Q: What surface does this minibinder cover? Its target is a heavy-metal-associated domain-containing protein from Streptomyces.

Target sequence: MSSCCTPDGSCHTGQAPENTTSTAVSDGHTTVYKVNGVGSAHCQGVVAKAVGGLDDVIGVEVEIGTGLVTVTTGGAPDDGLIAETVDEAGYEFAGRA

Starting binder, 86 residues: SMSKKVKKIINNVDNDKLVKILRRFVRIVDINIDVAKETGEKDELEKAVEKIYERAAKKADGDDKKVLKEVYDELMDEVKDVIKSG

Modelled complex:
Amino acid sequence: MSSCCTPDGSCHTGQAPENTTSTAVSDGHTTVYKVNGVGSAHCQGVVAKAVGGLDDVIGVEVEIGTGLVTVTTGGAPDDGLIAETVDEAGYEFAGRA
Amino acid sequence: SMSKKVKKIINNVDNDKLVKILRRFVRIVDINIDVAKETGEKDELEKAVEKIYERAAKKADGDDKKVLKEVYDELMDEVKDVIKSG
């Protein structure tokens, strides 16, 4: 007890540094792509599901009209796979924004 | 949901490239169907599936196009059922 006691009464010094993954949500890679042809809620939903179903994709945000697609991945994004997926869905992949 | 007929067609294909084309085609069509059900907006569904088919067909050659067309016909039957039920 006394050997592990800290000035504030917390004796779990191993837990004082945020060793939990509560900040892990922000540790993904976020990349913005431009996709042409996203003109409706249907298009937005299709692109979001198609890209969101890929391995390592944590999240997808799709903006109607602009075609900006924000992809959050656990590791480095696979631009080629994302481009192929977008093309197969019937949309034009225009690269990174 | 994908019909057993479509699964049988794909399982009988011995061309790995065609299998990949078919599986990706079915996946994207299923996504379009799901989104149409979620939004309630089914007006674009037939046109969207036709567009996906045309893109996939450009990647397939002669006899492979016939197999792709069989899969497309089965999926379009499902699409038309979805439109009627909504």
């Amino acid at each position: 007890m006394s050997s592990c006691c800290t000035p504030d009464g917390s004796c779990h010094t191993g837990q004082a540094p945020e060793n939990t993954t509560s900040t892990a949500v922000s540790d993904g890679h976020t990349t913005v792509y431009k996709v042409n042809g996203v003109g409706s809620a249907h298009c937005q939903g299709v692109v979001a599901k198609a890209v969101g179903g890929l391995d390592d994709v944590i999240g997808v945000e799709v903006e109607i009209g602009t075609g900006l697609v924000t992809v959050t991945t656990g590791g480095a994004p696979d631009d080629g796979l994302i481009a192929e997926t977008v093309d197969e869905a019937g949309y034009e992949f225009a690269g990174r924004a | 949901s994908m019909s057993k007929k479509v699964k049988k067609i794909i399982n009988n294909v011995d061309n790995d490239k065609l299998v990949k084309i078919l599986r990706r085609f079915v996946r994207i069509v299923d996504i379009n169907i799901d989104v149409a059900k979620e939004t309630g907006e089914k007006d674009e569904l037939e046109k969207a599936v036709e567009k996906i088919y045309e893109r996939a067909a450009k990647k397939a050659d002669g006899d492979d196009k016939k197999v792709l067309k069989e899969v497309y016909d089965e999926l379009m039957d499902e699409v038309k059922d979805v439109i009627k039920s909504g």

A: It covers two helical stretches of the target. One presents His42, Gly45, Val46, Lys49 and Ala50. The other carries the acidic Glu84, Asp87 and Glu88, then runs through Ala89 into a loop at Gly90. The binder meets them with its second and third helices. Every structure here is computed, and each verdict on binding comes from those models, not from measurement. Each mutant is built on the best design so far, the template.

Q: In the model, do isoleucine 28 to leucine, alanine 36 to leucine and glutamate 38 to glutamine together tighten or loosen the complex?

A: In the binder's second helix, Ile28 rests on target Ala89, Ala36 grazes target His42, and Glu38 forms a salt bridge with target Lys49. The modelled complex ends up about as tight as before. Leu28 also reaches target Glu88 and binder Thr39 meets target Ala41, while Gln38 only brushes the lysine. Gains may offset the lost bridge.

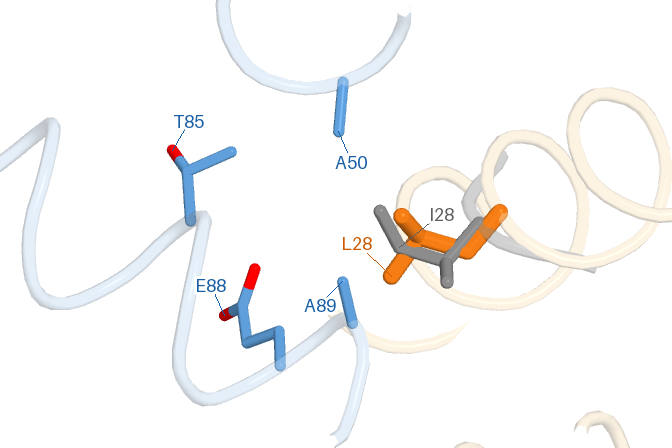
Isoleucine 28 to leucine near target Glu88 and Ala89, with the old side chain gray, the new one orange and target residues blue. Dashes in these pictures mark polar contacts in a single prediction; the description keeps to bonds found in a majority of the models.

Q: How should a mutant with asparagine 32 to glutamate, glutamate 38 to asparagine and glutamate 44 to aspartate rank?

A: Binder Asn32 hydrogen-bonds to target His42 and lies against target Val46; Glu38 pairs with target Lys49, and Glu44 has no stable partner. The prediction puts it far below the template. Glu32 keeps the hydrogen bond but leaves the valine, and Asn38 loses the lysine, which binder Asp34 picks up. A charge beside a nonpolar patch may be costly, though no substitution is isolated.

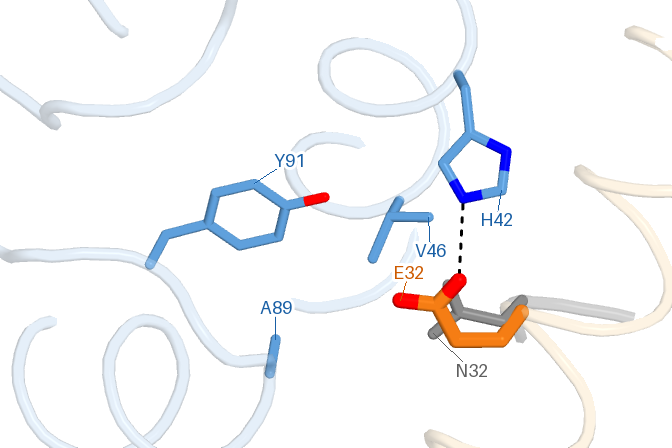
Asparagine 32 to glutamate, with target His42, Val46, Ala89 and Tyr91.

Q: Can I order lysine 20 to arginine, isoleucine 28 to methionine and glycine 86 to asparagine without losing binding?

A: Of these, only Ile28 touches the target, at Ala89. Yes, predicted binding improves, and this becomes the template. Arg20 forms a salt bridge with target Glu84, Met28 spans target Ala50, Glu88 and Ala89, and Asn86 stays clear. Flexible methionine may fit better between the target's helices, but the arginine could share the credit.

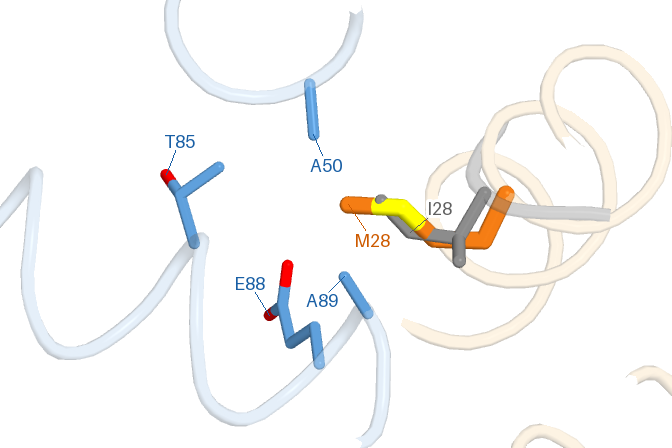
Isoleucine 28 to methionine, with target Ala50, Thr85, Glu88 and Ala89.

Q: Does the lysine 51 to arginine mutant retain less affinity than the template?

A: Lys51, in the binder's third helix, lies against target Gly90 and hydrogen-bonds to its backbone. No, predicted affinity is about the same. Arg51 keeps the contact without the hydrogen bond, suggesting that bond contributes little.

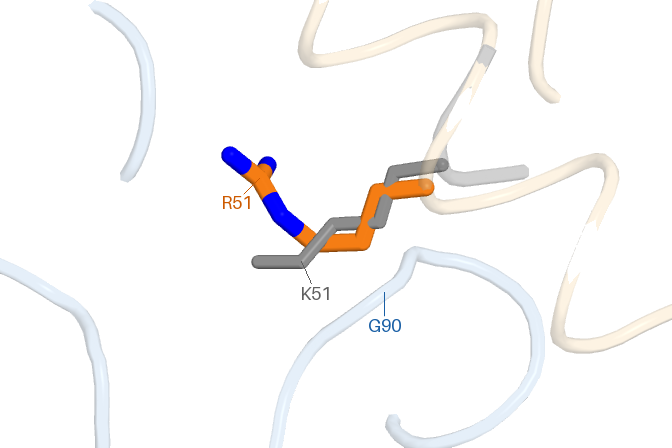
Lysine 51 to arginine, beside target Gly90.

Q: Do methionine 28 to isoleucine, asparagine 32 to lysine and valine 35 to isoleucine tighten or loosen the complex?

A: Binder Met28 covers target Ala50, Glu88 and Ala89. Asn32 and Val35 share target His42 and Val46, with Val35 also reaching target Gly45 and Lys49. The modelled complex loosens greatly. The binder cannot be placed reliably, so there are no new contacts to interpret. Since the starting design accommodates Ile28, suspicion falls on the larger side chains at 32 and 35.

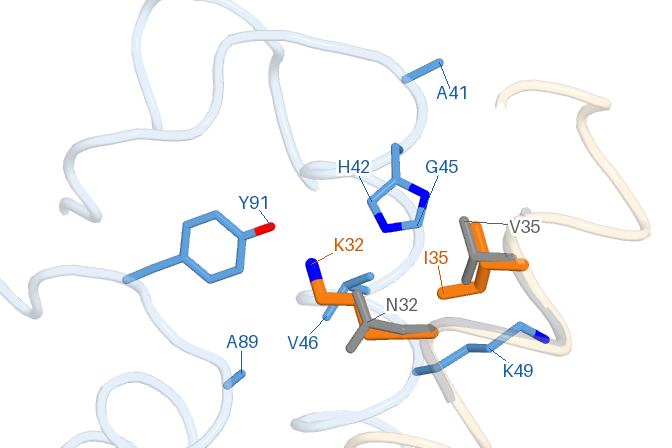
Valine 35 to isoleucine and asparagine 32 to lysine, overlaid on the template's pose near target His42, Gly45 and Val46.

Q: Where does valine 35 to threonine with lysine 47 to glycine rank?

A: Binder Val35 sits on target His42, Gly45, Val46 and Lys49, while Lys47 has no lasting contact. It ranks above the template in the prediction and replaces it. Thr35 keeps those partners except the lysine, and binder Glu44 now hydrogen-bonds to target Ser40 and leans on target His42. The binder's Arg20 bridge and Lys51 hydrogen bond disappear. Threonine, valine-sized but polar, may suit this edge, or the glycine may let the third helix settle differently.

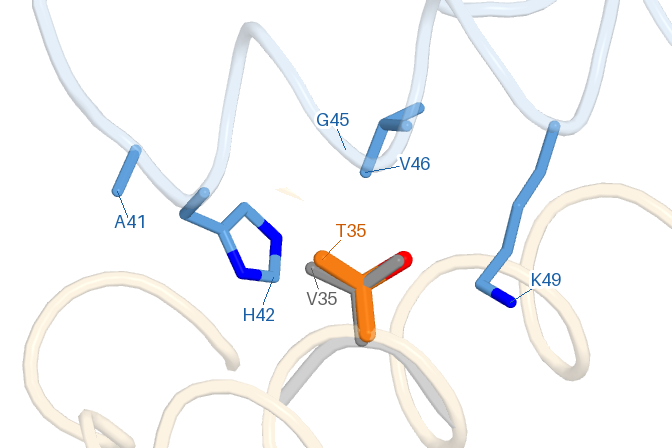
Valine 35 to threonine, with target His42, Gly45, Val46 and Lys49.

Q: Can I order isoleucine 52 to valine without worrying about binding?

A: Ile52, in the binder's third helix, presses on target Ala89. Yes, binding is expected to improve, and Val52 joins the template. It still touches the alanine, while binder Arg55 settles against target Asp87 and binder Lys51 eases off target Gly90. Removing one carbon probably lets the helix seat more snugly.

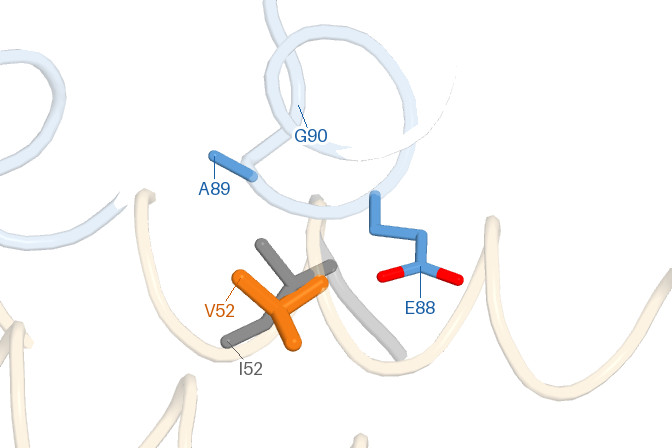
Isoleucine 52 to valine, with target Glu88, Ala89 and Gly90.

Q: Does aspartate 77 to glutamate with lysine 80 to arginine leave less affinity?

A: Both lie in the binder's fourth helix, off the interface. No, computed affinity is essentially the same. Both charges are preserved, and neither new side chain engages the target.

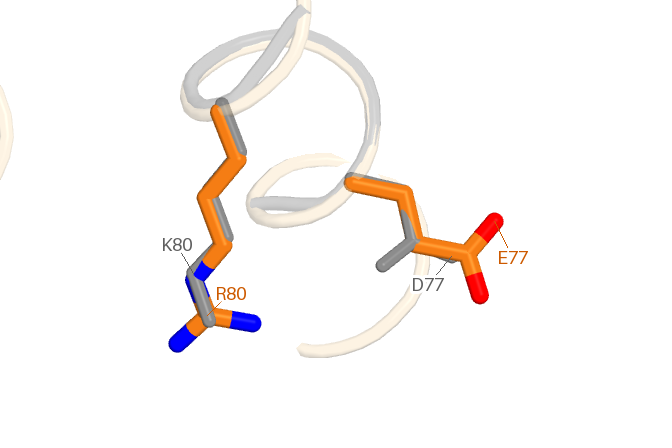
Aspartate 77 to glutamate and lysine 80 to arginine, with no target residue close enough to draw.

Q: Does lysine 51 to arginine, now with lysine 69 to arginine, tighten or loosen the complex?

A: Binder Lys51 now only skims target Gly90, and Lys69 has no partner. Neither; the modelled strength is about unchanged. Arg51 brushes target Gly90 and Tyr91, apparently too lightly to matter, and Arg69 stays clear.

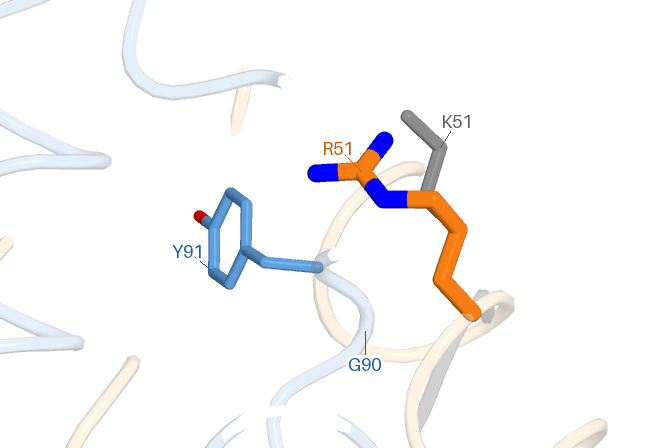
Lysine 51 to arginine, with target Gly90 and Tyr91.

Q: How should I rank methionine 2 to proline with glutamate 50 to arginine?

A: Neither binder residue holds the target. The mutant is predicted to be level with the template. The replacements make no contact either. Elsewhere, binder Arg20 regains target Glu84 and binder Arg24 lies against target Glu88, without evident benefit.

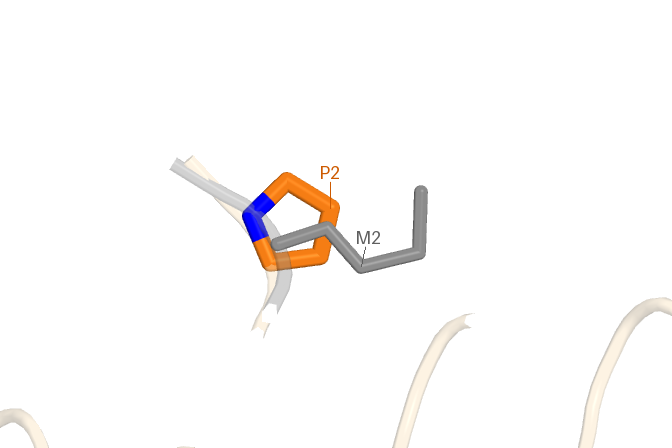
Methionine 2 to proline, with no target residue nearby.

Q: Is lysine 84 to alanine safe to order?

A: Binder Lys84, in the fourth helix, has no steady target partner. Yes, predicted binding holds. The alanine has none either, and small additions elsewhere, including binder Met28 against target Thr85, seem to count for little.

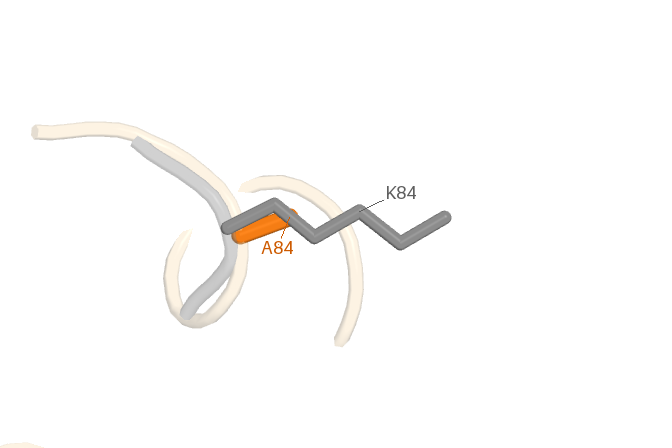
Lysine 84 to alanine, with no target residue in range.

Q: Does a mutant with asparagine 15 to aspartate, valine 26 to alanine and glutamate 38 to glutamine retain less affinity?

A: Only Glu38 engages the target, through its salt bridge to Lys49. No, expected affinity is about the same. Gln38 hydrogen-bonds to that lysine and the other two remain uninvolved, so a neutral polar partner may suffice here.

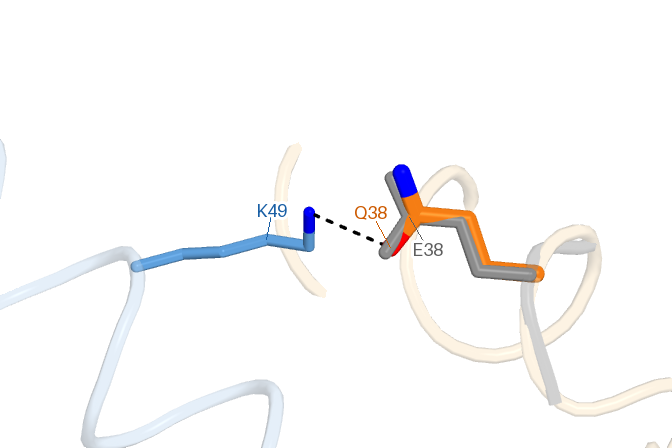
Glutamate 38 to glutamine, beside target Lys49.

Q: Do arginine 27 to isoleucine, asparagine 32 to isoleucine and valine 52 to proline tighten or loosen the complex?

A: Binder Arg27 hydrogen-bonds to the backbone of target Ala50, Asn32 holds target His42 and Val46, and Val52 meets target Ala89. They loosen the modelled complex sharply. Ile27 loses contact, although Ile32 keeps both neighbors, bonding to the histidine through backbone, and Pro52 stays on its alanine. Hydrogen bonds from binder Glu44 to target Ser40 and binder Arg55 to target Tyr91 vanish. Proline may distort the third helix, which carries both, but any of the substitutions could contribute.

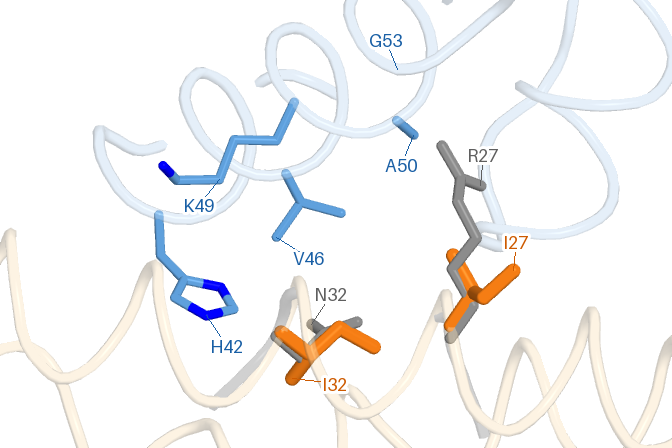
Asparagine 32 to isoleucine and arginine 27 to isoleucine, with target His42, Val46 and Ala50.

Q: Where does valine 26 to alanine rank by itself?

A: Val26 belongs to the binder's second helix but does not engage the target. Level with the template, by prediction. Ala26 is also uninvolved, so the extra bulk seems unnecessary for the interface.

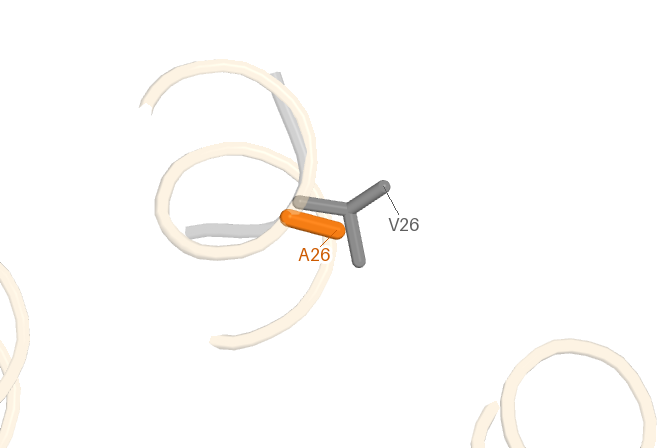
Valine 26 to alanine, with no target residue close by.

Q: Can I order valine 67 to threonine without losing binding?

A: Val67 sits in the binder's fourth helix, with no target partner. Yes, binding is expected to hold steady. Thr67 makes no contact either, and its similar shape probably disturbs little.

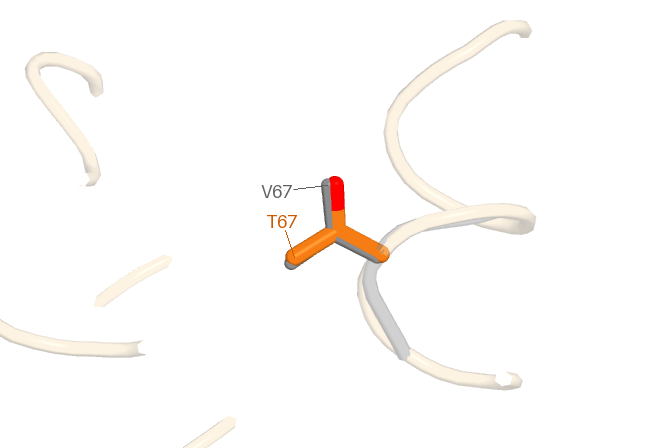
Valine 67 to threonine, with the old binder overlaid on the new pose and no target residue nearby.

Q: Do alanine 36 to glutamine, glutamate 38 to phenylalanine and leucine 45 to glycine leave less affinity?

A: Binder Ala36 and Leu45 both graze target His42, and Glu38 pairs with target Lys49. Yes, predicted affinity is far lower. Gln36 and Gly45 still only graze the histidine, while Phe38 loses the lysine. That loss may matter, and trading leucine for glycine may destabilize the third helix; the effects cannot be separated.

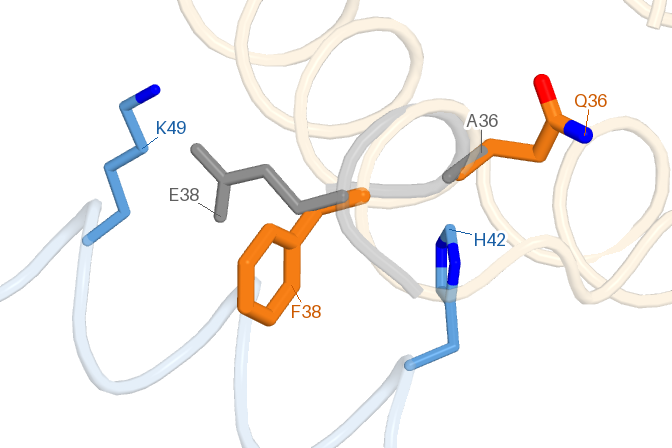
Alanine 36 to glutamine and glutamate 38 to phenylalanine, with target His42 and Lys49.

Q: Does valine 52 to arginine tighten or loosen the complex?

A: Binder Val52 rests against target Ala89. The modelled complex becomes much looser. Arg52 keeps that contact and adds a hydrogen bond to the alanine's backbone. However, binder Asn32 leaves target Val46, and binder Arg55 loses its bonds to the backbone of target Gly90 and Tyr91. A long, charged side chain probably crowds a site where even isoleucine fares worse than valine.

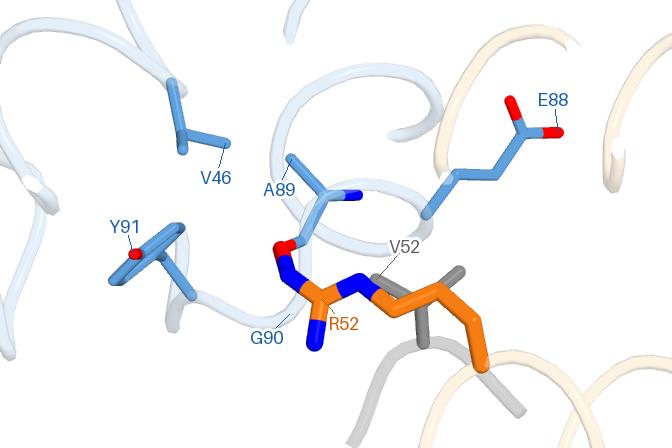
Valine 52 to arginine, with target Val46, Ala89, Gly90 and Tyr91.

Q: How should aspartate 34 to leucine rank?

A: Binder Asp34 makes only glancing contact with target Lys49. The prediction places it level with the template. Leu34 lies against the lysine, perhaps trading a weak charge attraction for comparable nonpolar contact.

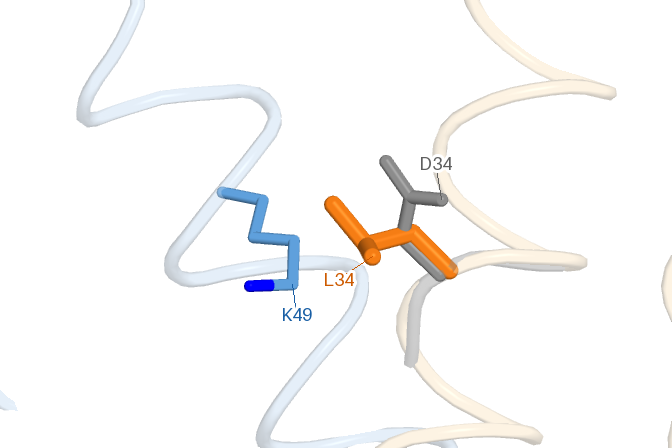
Aspartate 34 to leucine, beside target Lys49.

Q: Can I order aspartate 16 to proline with lysine 17 to arginine without risking binding?

A: These residues begin the binder's second helix, off the interface. Yes, computed binding holds steady. Neither replacement reaches the target, though binder Arg20 again pairs with target Glu84. Proline is usually tolerated in a helix's first turn, which may apply here.

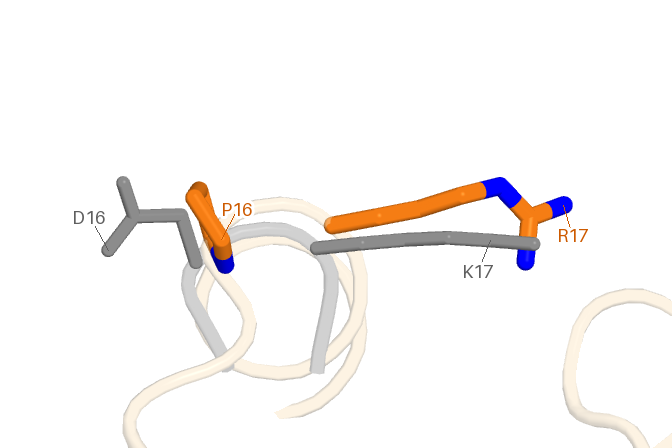
Aspartate 16 to proline and lysine 17 to arginine, with no target residue in range.

Q: Which design is best overall?

A: The one carrying lysine 20 to arginine, isoleucine 28 to methionine, valine 35 to threonine, lysine 47 to glycine, isoleucine 52 to valine and glycine 86 to asparagine. It is predicted to bind far better than the start, with a confidently modelled interface.

Final binder: SMSKKVKKIINNVDNDKLVRILRRFVRMVDINIDTAKETGEKDELEGAVEKVYERAAKKADGDDKKVLKEVYDELMDEVKDVIKSN

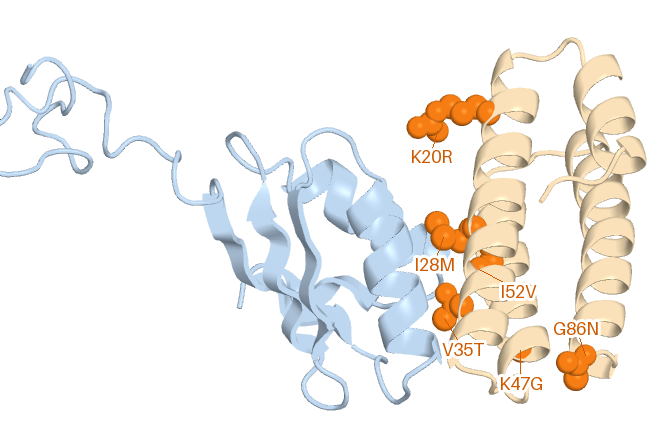
The final complex, with the target pale blue, the binder pale orange and side chains that differ from the start as orange spheres.

Q: What does this target want from a binder?

A: The predictions favor a closely fitted nonpolar center: binder Met28 across target Ala50 and Ala89, Ile31 on target Val46 and Ala50, and compact Val52 on target Ala89. Position 52 has the clearest evidence, because substitutions made alone there shift predicted binding both ways.

Beside that center, they favor modest polar side chains, binder Asn32 and Thr35, over target His42 and Val46, with binder Glu44 reaching target Ser40. Positive binder residues Arg24, Arg55 and Lys59 meet the target's Glu84, Asp87 and Glu88, while binder Arg27 and Arg55 hydrogen-bond to target backbone. Either glutamate or glutamine at 38 suits target Lys49.

The models argue against arginine at 52. Less certainly, since these come in combinations, they disfavor replacing binder Asn32 or Arg27, asparagine or phenylalanine at 38, proline at 52 and glycine at 45. Mutants altered only outside the interface make little predicted difference, and a new contact is a poor bargain if it dislodges its neighbors.